# Single substitutions in a minibinder against a HicB-like antitoxin domain

The binder covered a surface made of β-strands, their flanking loops and an adjoining helical stretch, where hydrophobic patches lay among polar and largely acidic side chains. The target was a HicB-like antitoxin domain-containing protein from the Patescibacteria group, and the binder was a 78-residue miniprotein. All structures and binding effects described here were computed, and however plausible, none was measured.

Target sequence: MKRNVSLPVFIIKEQNYFVAYTPALDFAATGDSVESAKKSFSEAVNIFLDEIEEKGTLEEVLQEFGWQKINNTLKPPEVVSQTKETIKIPSFV

Starting binder sequence: MAEEVLEREDYIAVAGRSRSGEYRYVLLIYPDGRARLAVRAIDDEDPDLETLIDLALRFGPRFPVDLGLAIAERLARR

The predicted pose of the binder on its target:
Amino acid sequence: MKRNVSLPVFIIKEQNYFVAYTPALDFAATGDSVESAKKSFSEAVNIFLDEIEEKGTLEEVLQEFGWQKINNTLKPPEVVSQTKETIKIPSFV
Amino acid sequence: MAEEVLEREDYIAVAGRSRSGEYRYVLLIYPDGRARLAVRAIDDEDPDLETLIDLALRFGPRFPVDLGLAIAERLARR
């Protein structure tokens, strides 16, 4: 029986495409739109998870990414906060 | 469906397309037996190989190469 897990996903706009990224797996996928980036992200992540489940290494691999087993359920790392920080960068001419 | 292989100083890049044509991917294979993967949905235009390699270099942890190859094979069958 498959289970549902919610992952934090950030959508990043680059010059010519969108990136969908999750810190829970340090994994990204892209597309020409927000929707296509999310679609390719979901497909790639599901393949990854299916593969490690089939190999019997699901728990070991996810624990390397910081997932924790709580009450016999694997839980992803928690995104505690999102902030914007002001940073000085060198001037460019 | 054609695969592309590009050798670089620090890695070998293997790129391919899913059977459906909906996705392009690249796998970077390193001398230490690790790999990195990038996947992109194909909407209107096929992304070039250099764009995919740049994504793989910037994101994701290095997998054991056997895992990366298995993921790429499953993508290829999609």

In the starting model, the binder's fourth strand paired with the target backbone at Thr30. Its first helix lay over target Glu14, Tyr17 and Val19, and its second over target Ile47, Phe48 and Glu51. Each design carried one binder substitution and was compared with the template, the best design up to that point.

## Leu55Gln

Leu55, in the binder's first helix, packed against target Tyr17 and Thr30. With glutamine there, predicted affinity rose sharply, and this design became the template. Gln55 still packed against Thr30 and also hydrogen-bonded to it, while binder Phe59 shifted from target Tyr21 and Ala28 toward Glu14 and Tyr17. The amide probably gave the threonine a polar partner that leucine could not supply, though the repacking may have contributed.

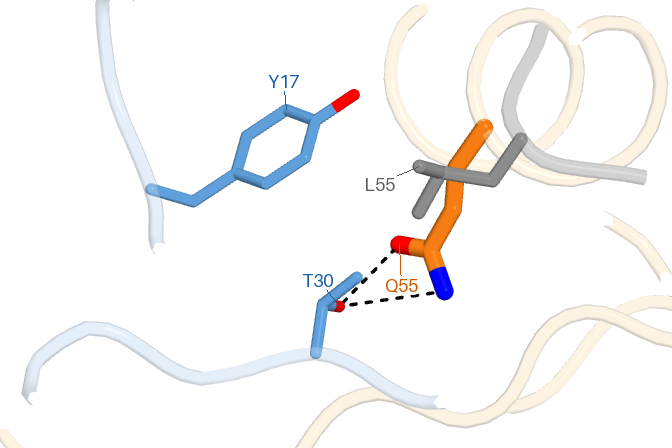
Leu55Gln beside target Tyr17 and Thr30, with the old side chain in gray, the new one in orange and target residues in blue. Each close-up shows one of several predicted models, with close polar atoms joined by dashes; only those that persist from model to model count as bonds in the text.

## Phe63Met

Phe63, in the binder's fifth strand, rested on target Phe27 and Phe48. The methionine design ranked higher and was carried forward. Met63 made no stable contact with the target, but binder Asp66 gained a salt bridge to target Lys55. A more flexible side chain may have let its neighbors settle, although the contacts did not clearly explain the gain.

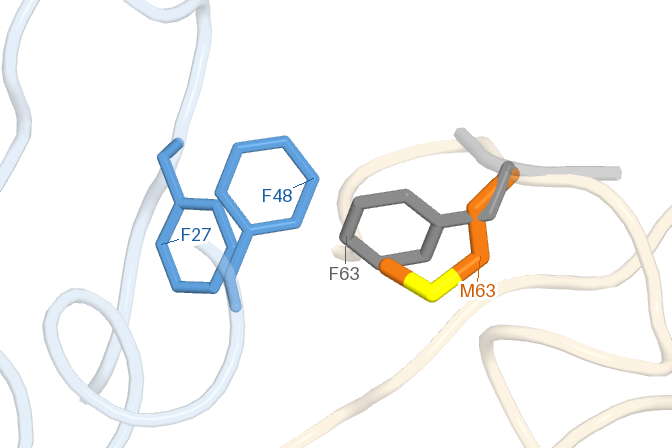
Phe63Met with target Phe27 and Phe48.

## Glu45Ser

Binder Glu45 sat in a loop and only grazed target Asp32. Serine left predicted binding essentially unchanged and was not kept. It hydrogen-bonded to Asp32, but backbone hydrogen bonds from binder Val39 to target Thr30 and from binder Asp43 to Asp32 disappeared, as did the Asp66 salt bridge. Gains and losses may have canceled.

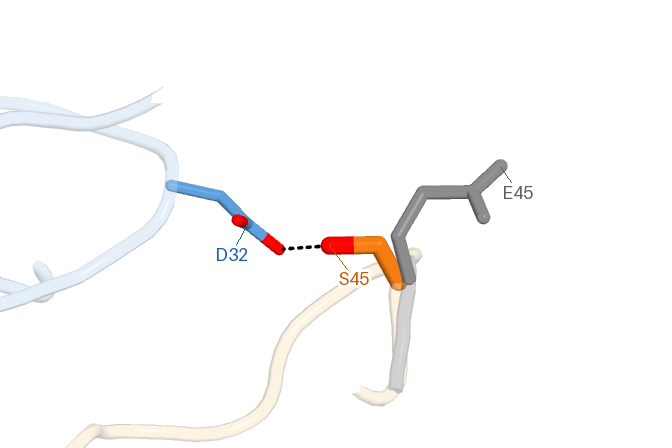
Glu45Ser with target Asp32.

## Arg40His

Arg40, in the binder's fourth strand, packed against target Tyr17, Thr30 and Gly31 and formed a salt bridge with Asp32. Histidine increased predicted affinity and joined the template. His40 hydrogen-bonded to Thr30 and Asp32 while still packing on Thr30 and Gly31, and binder Gln55 gained contact with Tyr17. A compact polar ring apparently suited this site better than a long charged chain, even at the cost of a salt bridge.

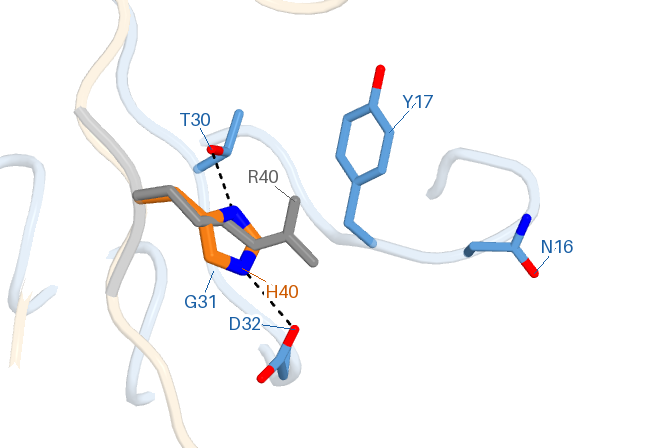
Arg40His with target Asn16, Tyr17, Thr30, Gly31 and Asp32.

## Asp43Glu

The binder loop residue Asp43 hydrogen-bonded to target Asp32, Ser33 and Ser36. Lengthening it to glutamate made no appreciable difference to predicted affinity, so aspartate stayed. Glu43 of the binder preserved those bonds and added packing on Ser36, suggesting that either carboxylate could reach the serines.

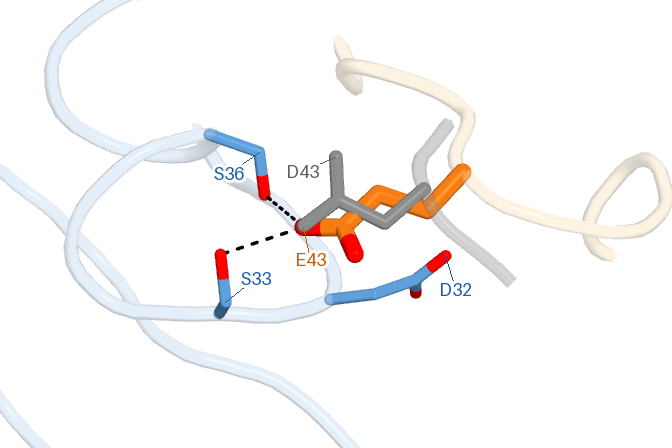
Asp43Glu with target Asp32, Ser33 and Ser36.

## Ile42Pro

Ile42, in the same binder loop, had only marginal contact with target Asp32. The proline design ranked alongside the template and was set aside. Pro42 was equally peripheral, and binder Ala41 traded packing on target Ser40 for a backbone hydrogen bond to Ser36. The loop seemed to accommodate the rigid ring.

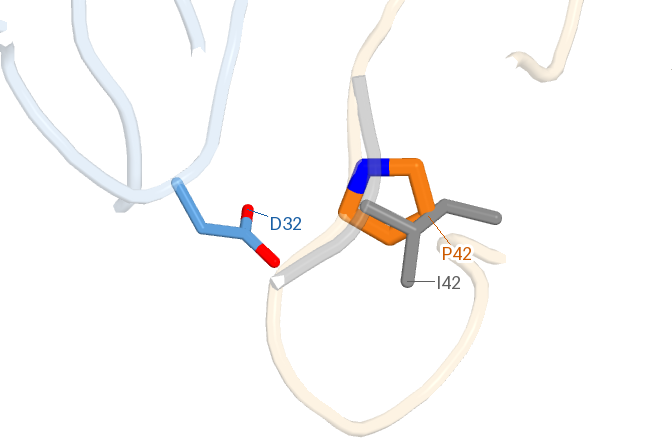
Ile42Pro with target Asp32.

## Leu75Ile

Leu75, in the binder's second helix, packed against target Ile47. Predicted binding was about the same with isoleucine, and the template was retained. Ile75 met the same residue, so the branching of the side chain appeared to matter little.

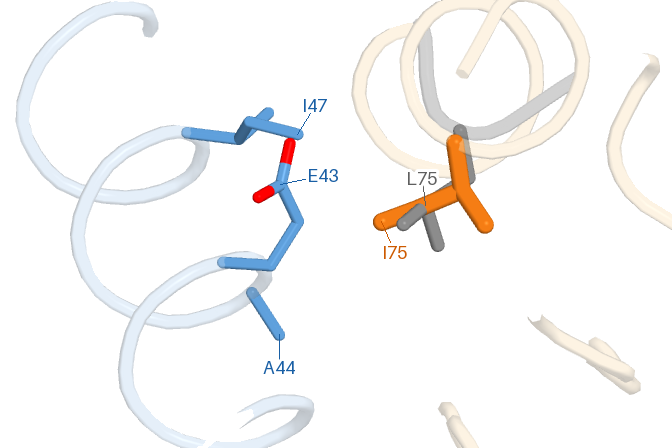
Leu75Ile with target Glu43, Ala44 and Ile47.

## Glu45Ser with His40 present

Binder Glu45, still only brushing target Asp32, was changed to serine in the template that now carried His40. Predicted affinity again held level, and the substitution was dropped. Ser45 hydrogen-bonded to Asp32 as before, but binder Asp43 lost its bond to target Ser36, possibly offsetting any benefit.

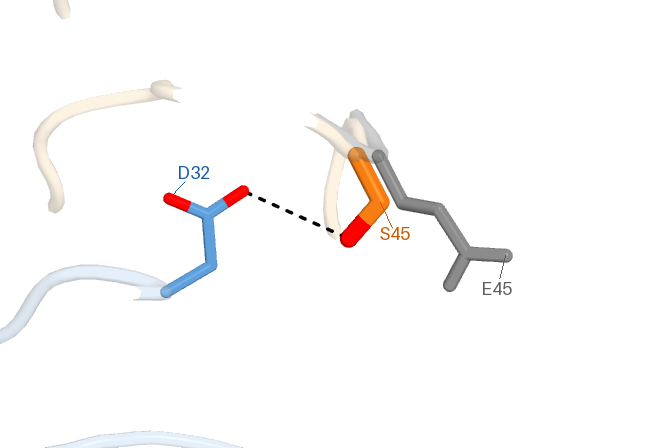
Glu45Ser in the His40 template, with target Asp32.

## Leu67Arg

Leu67, in the binder's second helix, lay against target Phe48, Glu51 and Ile52. The arginine design ranked neither higher nor lower and was not adopted. Arg67 packed on Phe48 and Ile52 without forming a salt bridge to Glu51, and binder Arg74 lost its bridge to target Asp50. The aliphatic part of arginine probably stood in for leucine.

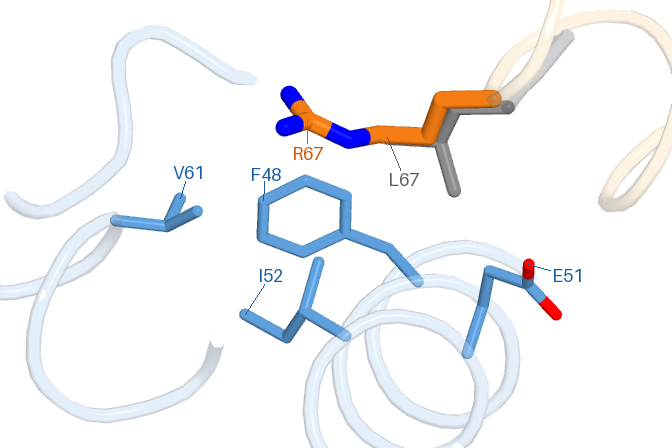
Leu67Arg with target Phe48, Glu51, Ile52 and Val61.

## Leu75Met

Binder Leu75, the partner of target Ile47, was next replaced by methionine. Predicted affinity scarcely moved, and leucine remained. Met75 also packed on Ile47, consistent with a contact that accepted aliphatic side chains of several shapes.

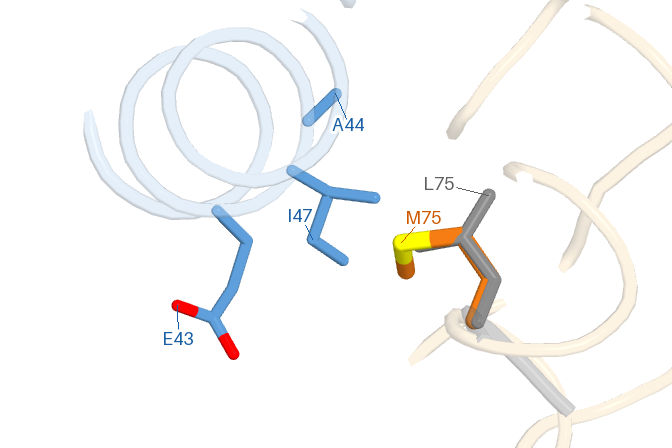
Leu75Met with target Glu43, Ala44 and Ile47.

## Arg58Trp

Arg58, in the binder's first helix, formed a salt bridge with target Glu14. Predicted binding was greatly reduced by tryptophan, which was rejected. The variant could not be placed reliably on the target, so its contacts were unknown. Loss of the charge pair, the bulk of the indole ring, or both may have been responsible.

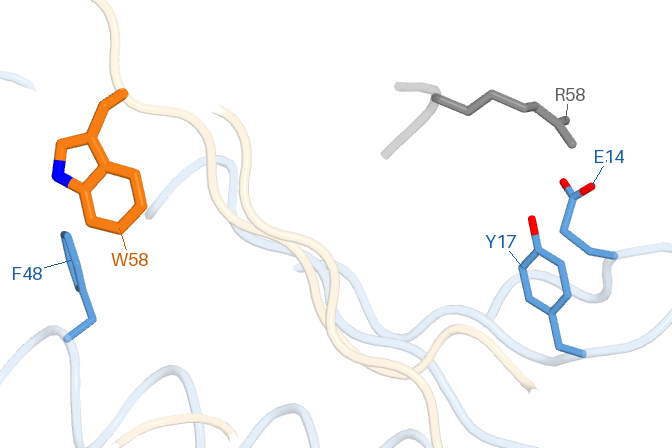
Arg58Trp laid onto the template's pose, with target Glu14, Tyr17 and Phe48.

## Arg78Gln

The binder's C-terminal Arg78 packed against target Glu43 and Ile47 and formed a salt bridge with the former. Glutamine gave a similar predicted affinity and was not carried forward. Gln78 retained only the packing on Glu43, which suggested that this terminal charge pair contributed little.

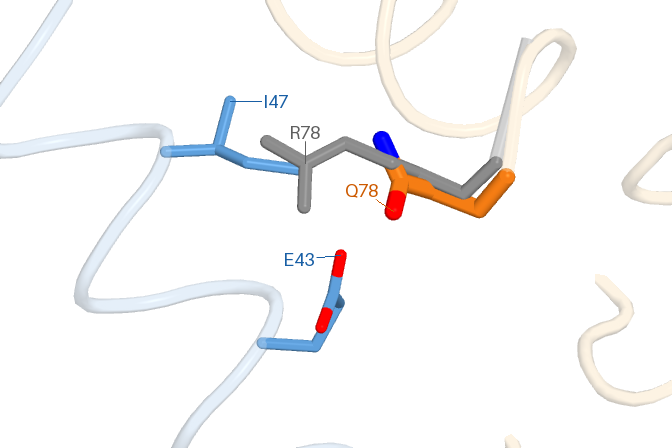
Arg78Gln with target Glu43 and Ile47.

## Leu67Ile

Binder Leu67, packed on target Phe48, Glu51 and Ile52, was changed to isoleucine. The design ranked level with the template, which stayed in place. Ile67 kept those contacts and reached target Lys55, and binder Met63 touched Phe48, but binder Arg74 and Arg78 lost some packing. As with arginine, covering Phe48 and Ile52 seemed sufficient.

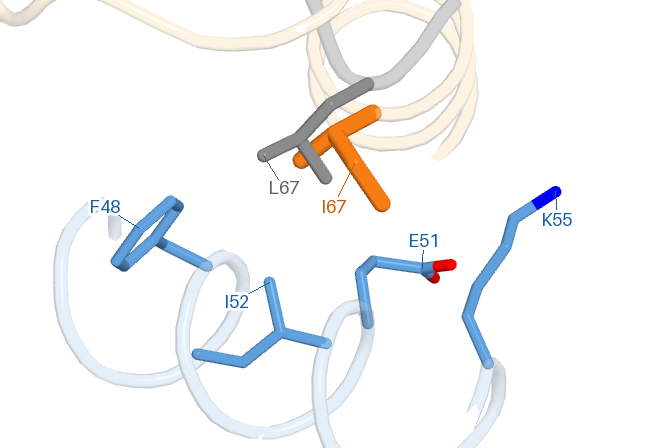
Leu67Ile with target Phe48, Glu51, Ile52 and Lys55.

## His40Pro

Binder His40 hydrogen-bonded to target Thr30 and Asp32 and packed on Thr30 and Gly31. Predicted affinity fell steeply with proline, and histidine was kept. Pro40 made only glancing contact with target Thr30 and Ser40. Binder Asp43 and Asp44 found new contacts, while binder Glu22 and Tyr23 lost theirs with target Lys39. Proline lacks both a polar side chain and a backbone NH, so it probably removed useful bonds and distorted the pairing strand.

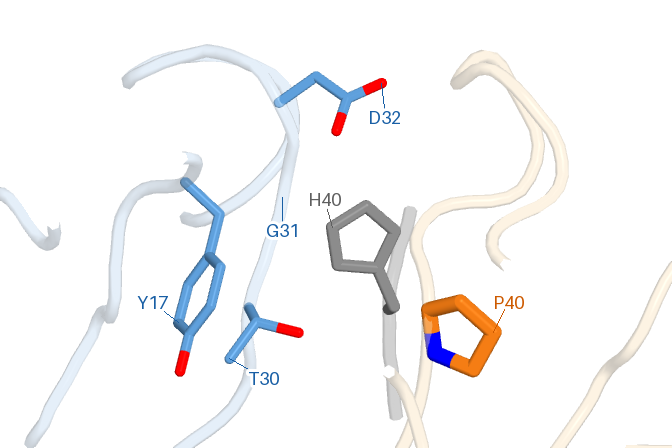
His40Pro with target Tyr17, Thr30, Gly31 and Asp32.

## Glu45Gln

Binder Glu45, at the fringe of target Asp32, was replaced by its neutral amide. Predicted binding was effectively unchanged, and the template stood. Gln45 made a backbone hydrogen bond to Asp32, but binder His40 lost its bond to that residue and binder Asp43 its bond to target Ser36. As with serine, contacts appeared to be redistributed without net gain.

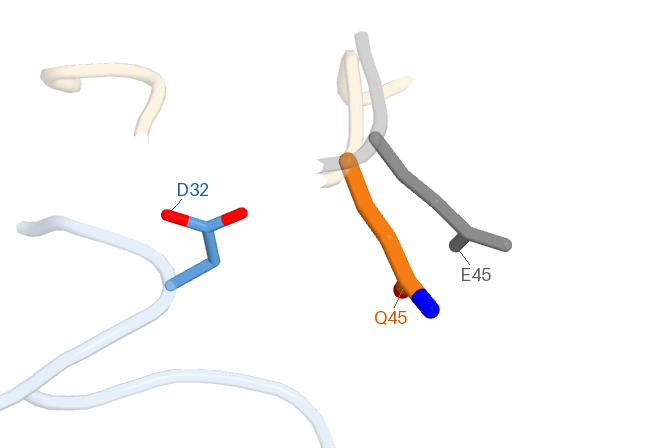
Glu45Gln with target Asp32.

## Glu22Ile

Glu22, in a binder loop, formed a salt bridge with target Lys39. The isoleucine design ranked about the same and was not kept. Ile22 hardly reached the lysine, implying that the bridge was dispensable, as solvent-exposed ion pairs often are.

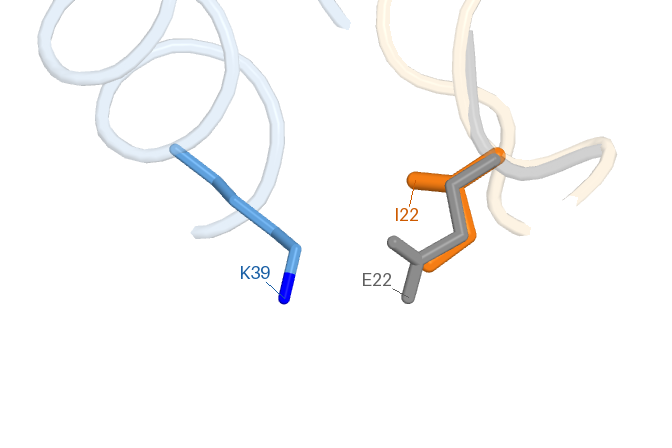
Glu22Ile with target Lys39.

## Glu22Asp

Binder Glu22, paired with target Lys39, was shortened to aspartate. Predicted affinity neither rose nor fell appreciably, and glutamate remained. Asp22 preserved the salt bridge. Together with the isoleucine result, this suggested that neither length nor charge mattered much here.

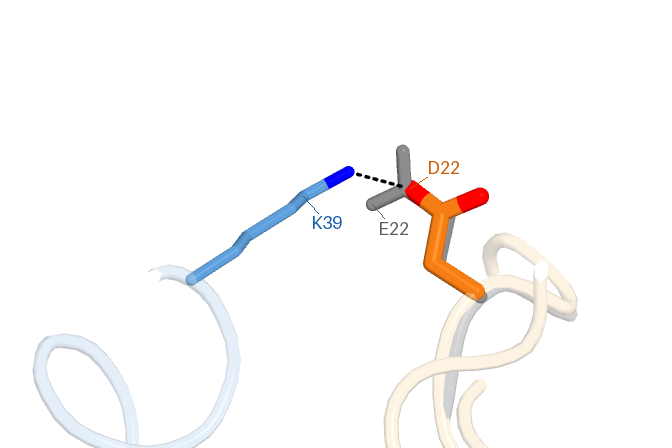
Glu22Asp with target Lys39.

## The final design and what the target favored

The best design was Arg40His/Leu55Gln/Phe63Met. It ranked far higher than the starting binder, and its interface was modelled with confidence.

Final binder sequence: MAEEVLEREDYIAVAGRSRSGEYRYVLLIYPDGRARLAVHAIDDEDPDLETLIDQALRFGPRMPVDLGLAIAERLARR

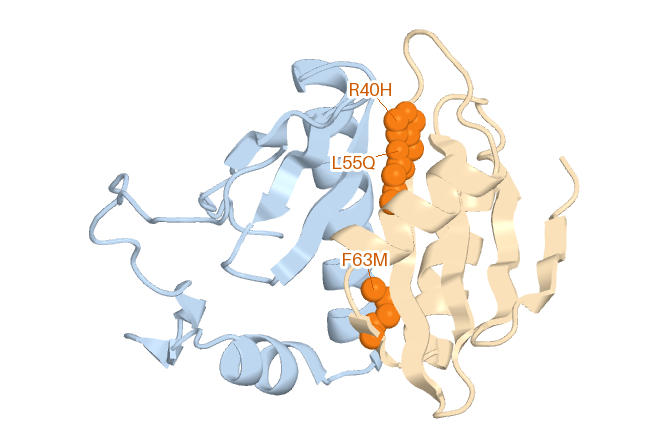
The final complex, with the target in pale blue, the binder in pale orange and the side chains that differ from the start as orange spheres.

The predictions favored polar side chains that could both pack against and hydrogen-bond to target Thr30: glutamine at binder position 55 and histidine at 40. His40 lay between binder Val39 and Ala41, whose backbones paired with the target. Arginine at binder position 58, opposite target Glu14, was worth preserving, and methionine was preferred to phenylalanine at 63 for reasons that remained uncertain.

Along the target's helical face, binder positions 67, 71 and 75 covered Ile47, Phe48 and Ile52, while binder Arg74 paired with Asp50, Glu51 and Glu54. Positions 67 and 75 accepted each alternative tried, all with substantial aliphatic surface, whereas 71 and 74 were not varied. Either acidic residue served at binder position 43, and substitutions at 22, 42, 45 and 78 changed predicted affinity little. The predictions argued most strongly against proline at position 40 in the pairing strand and tryptophan in place of Arg58.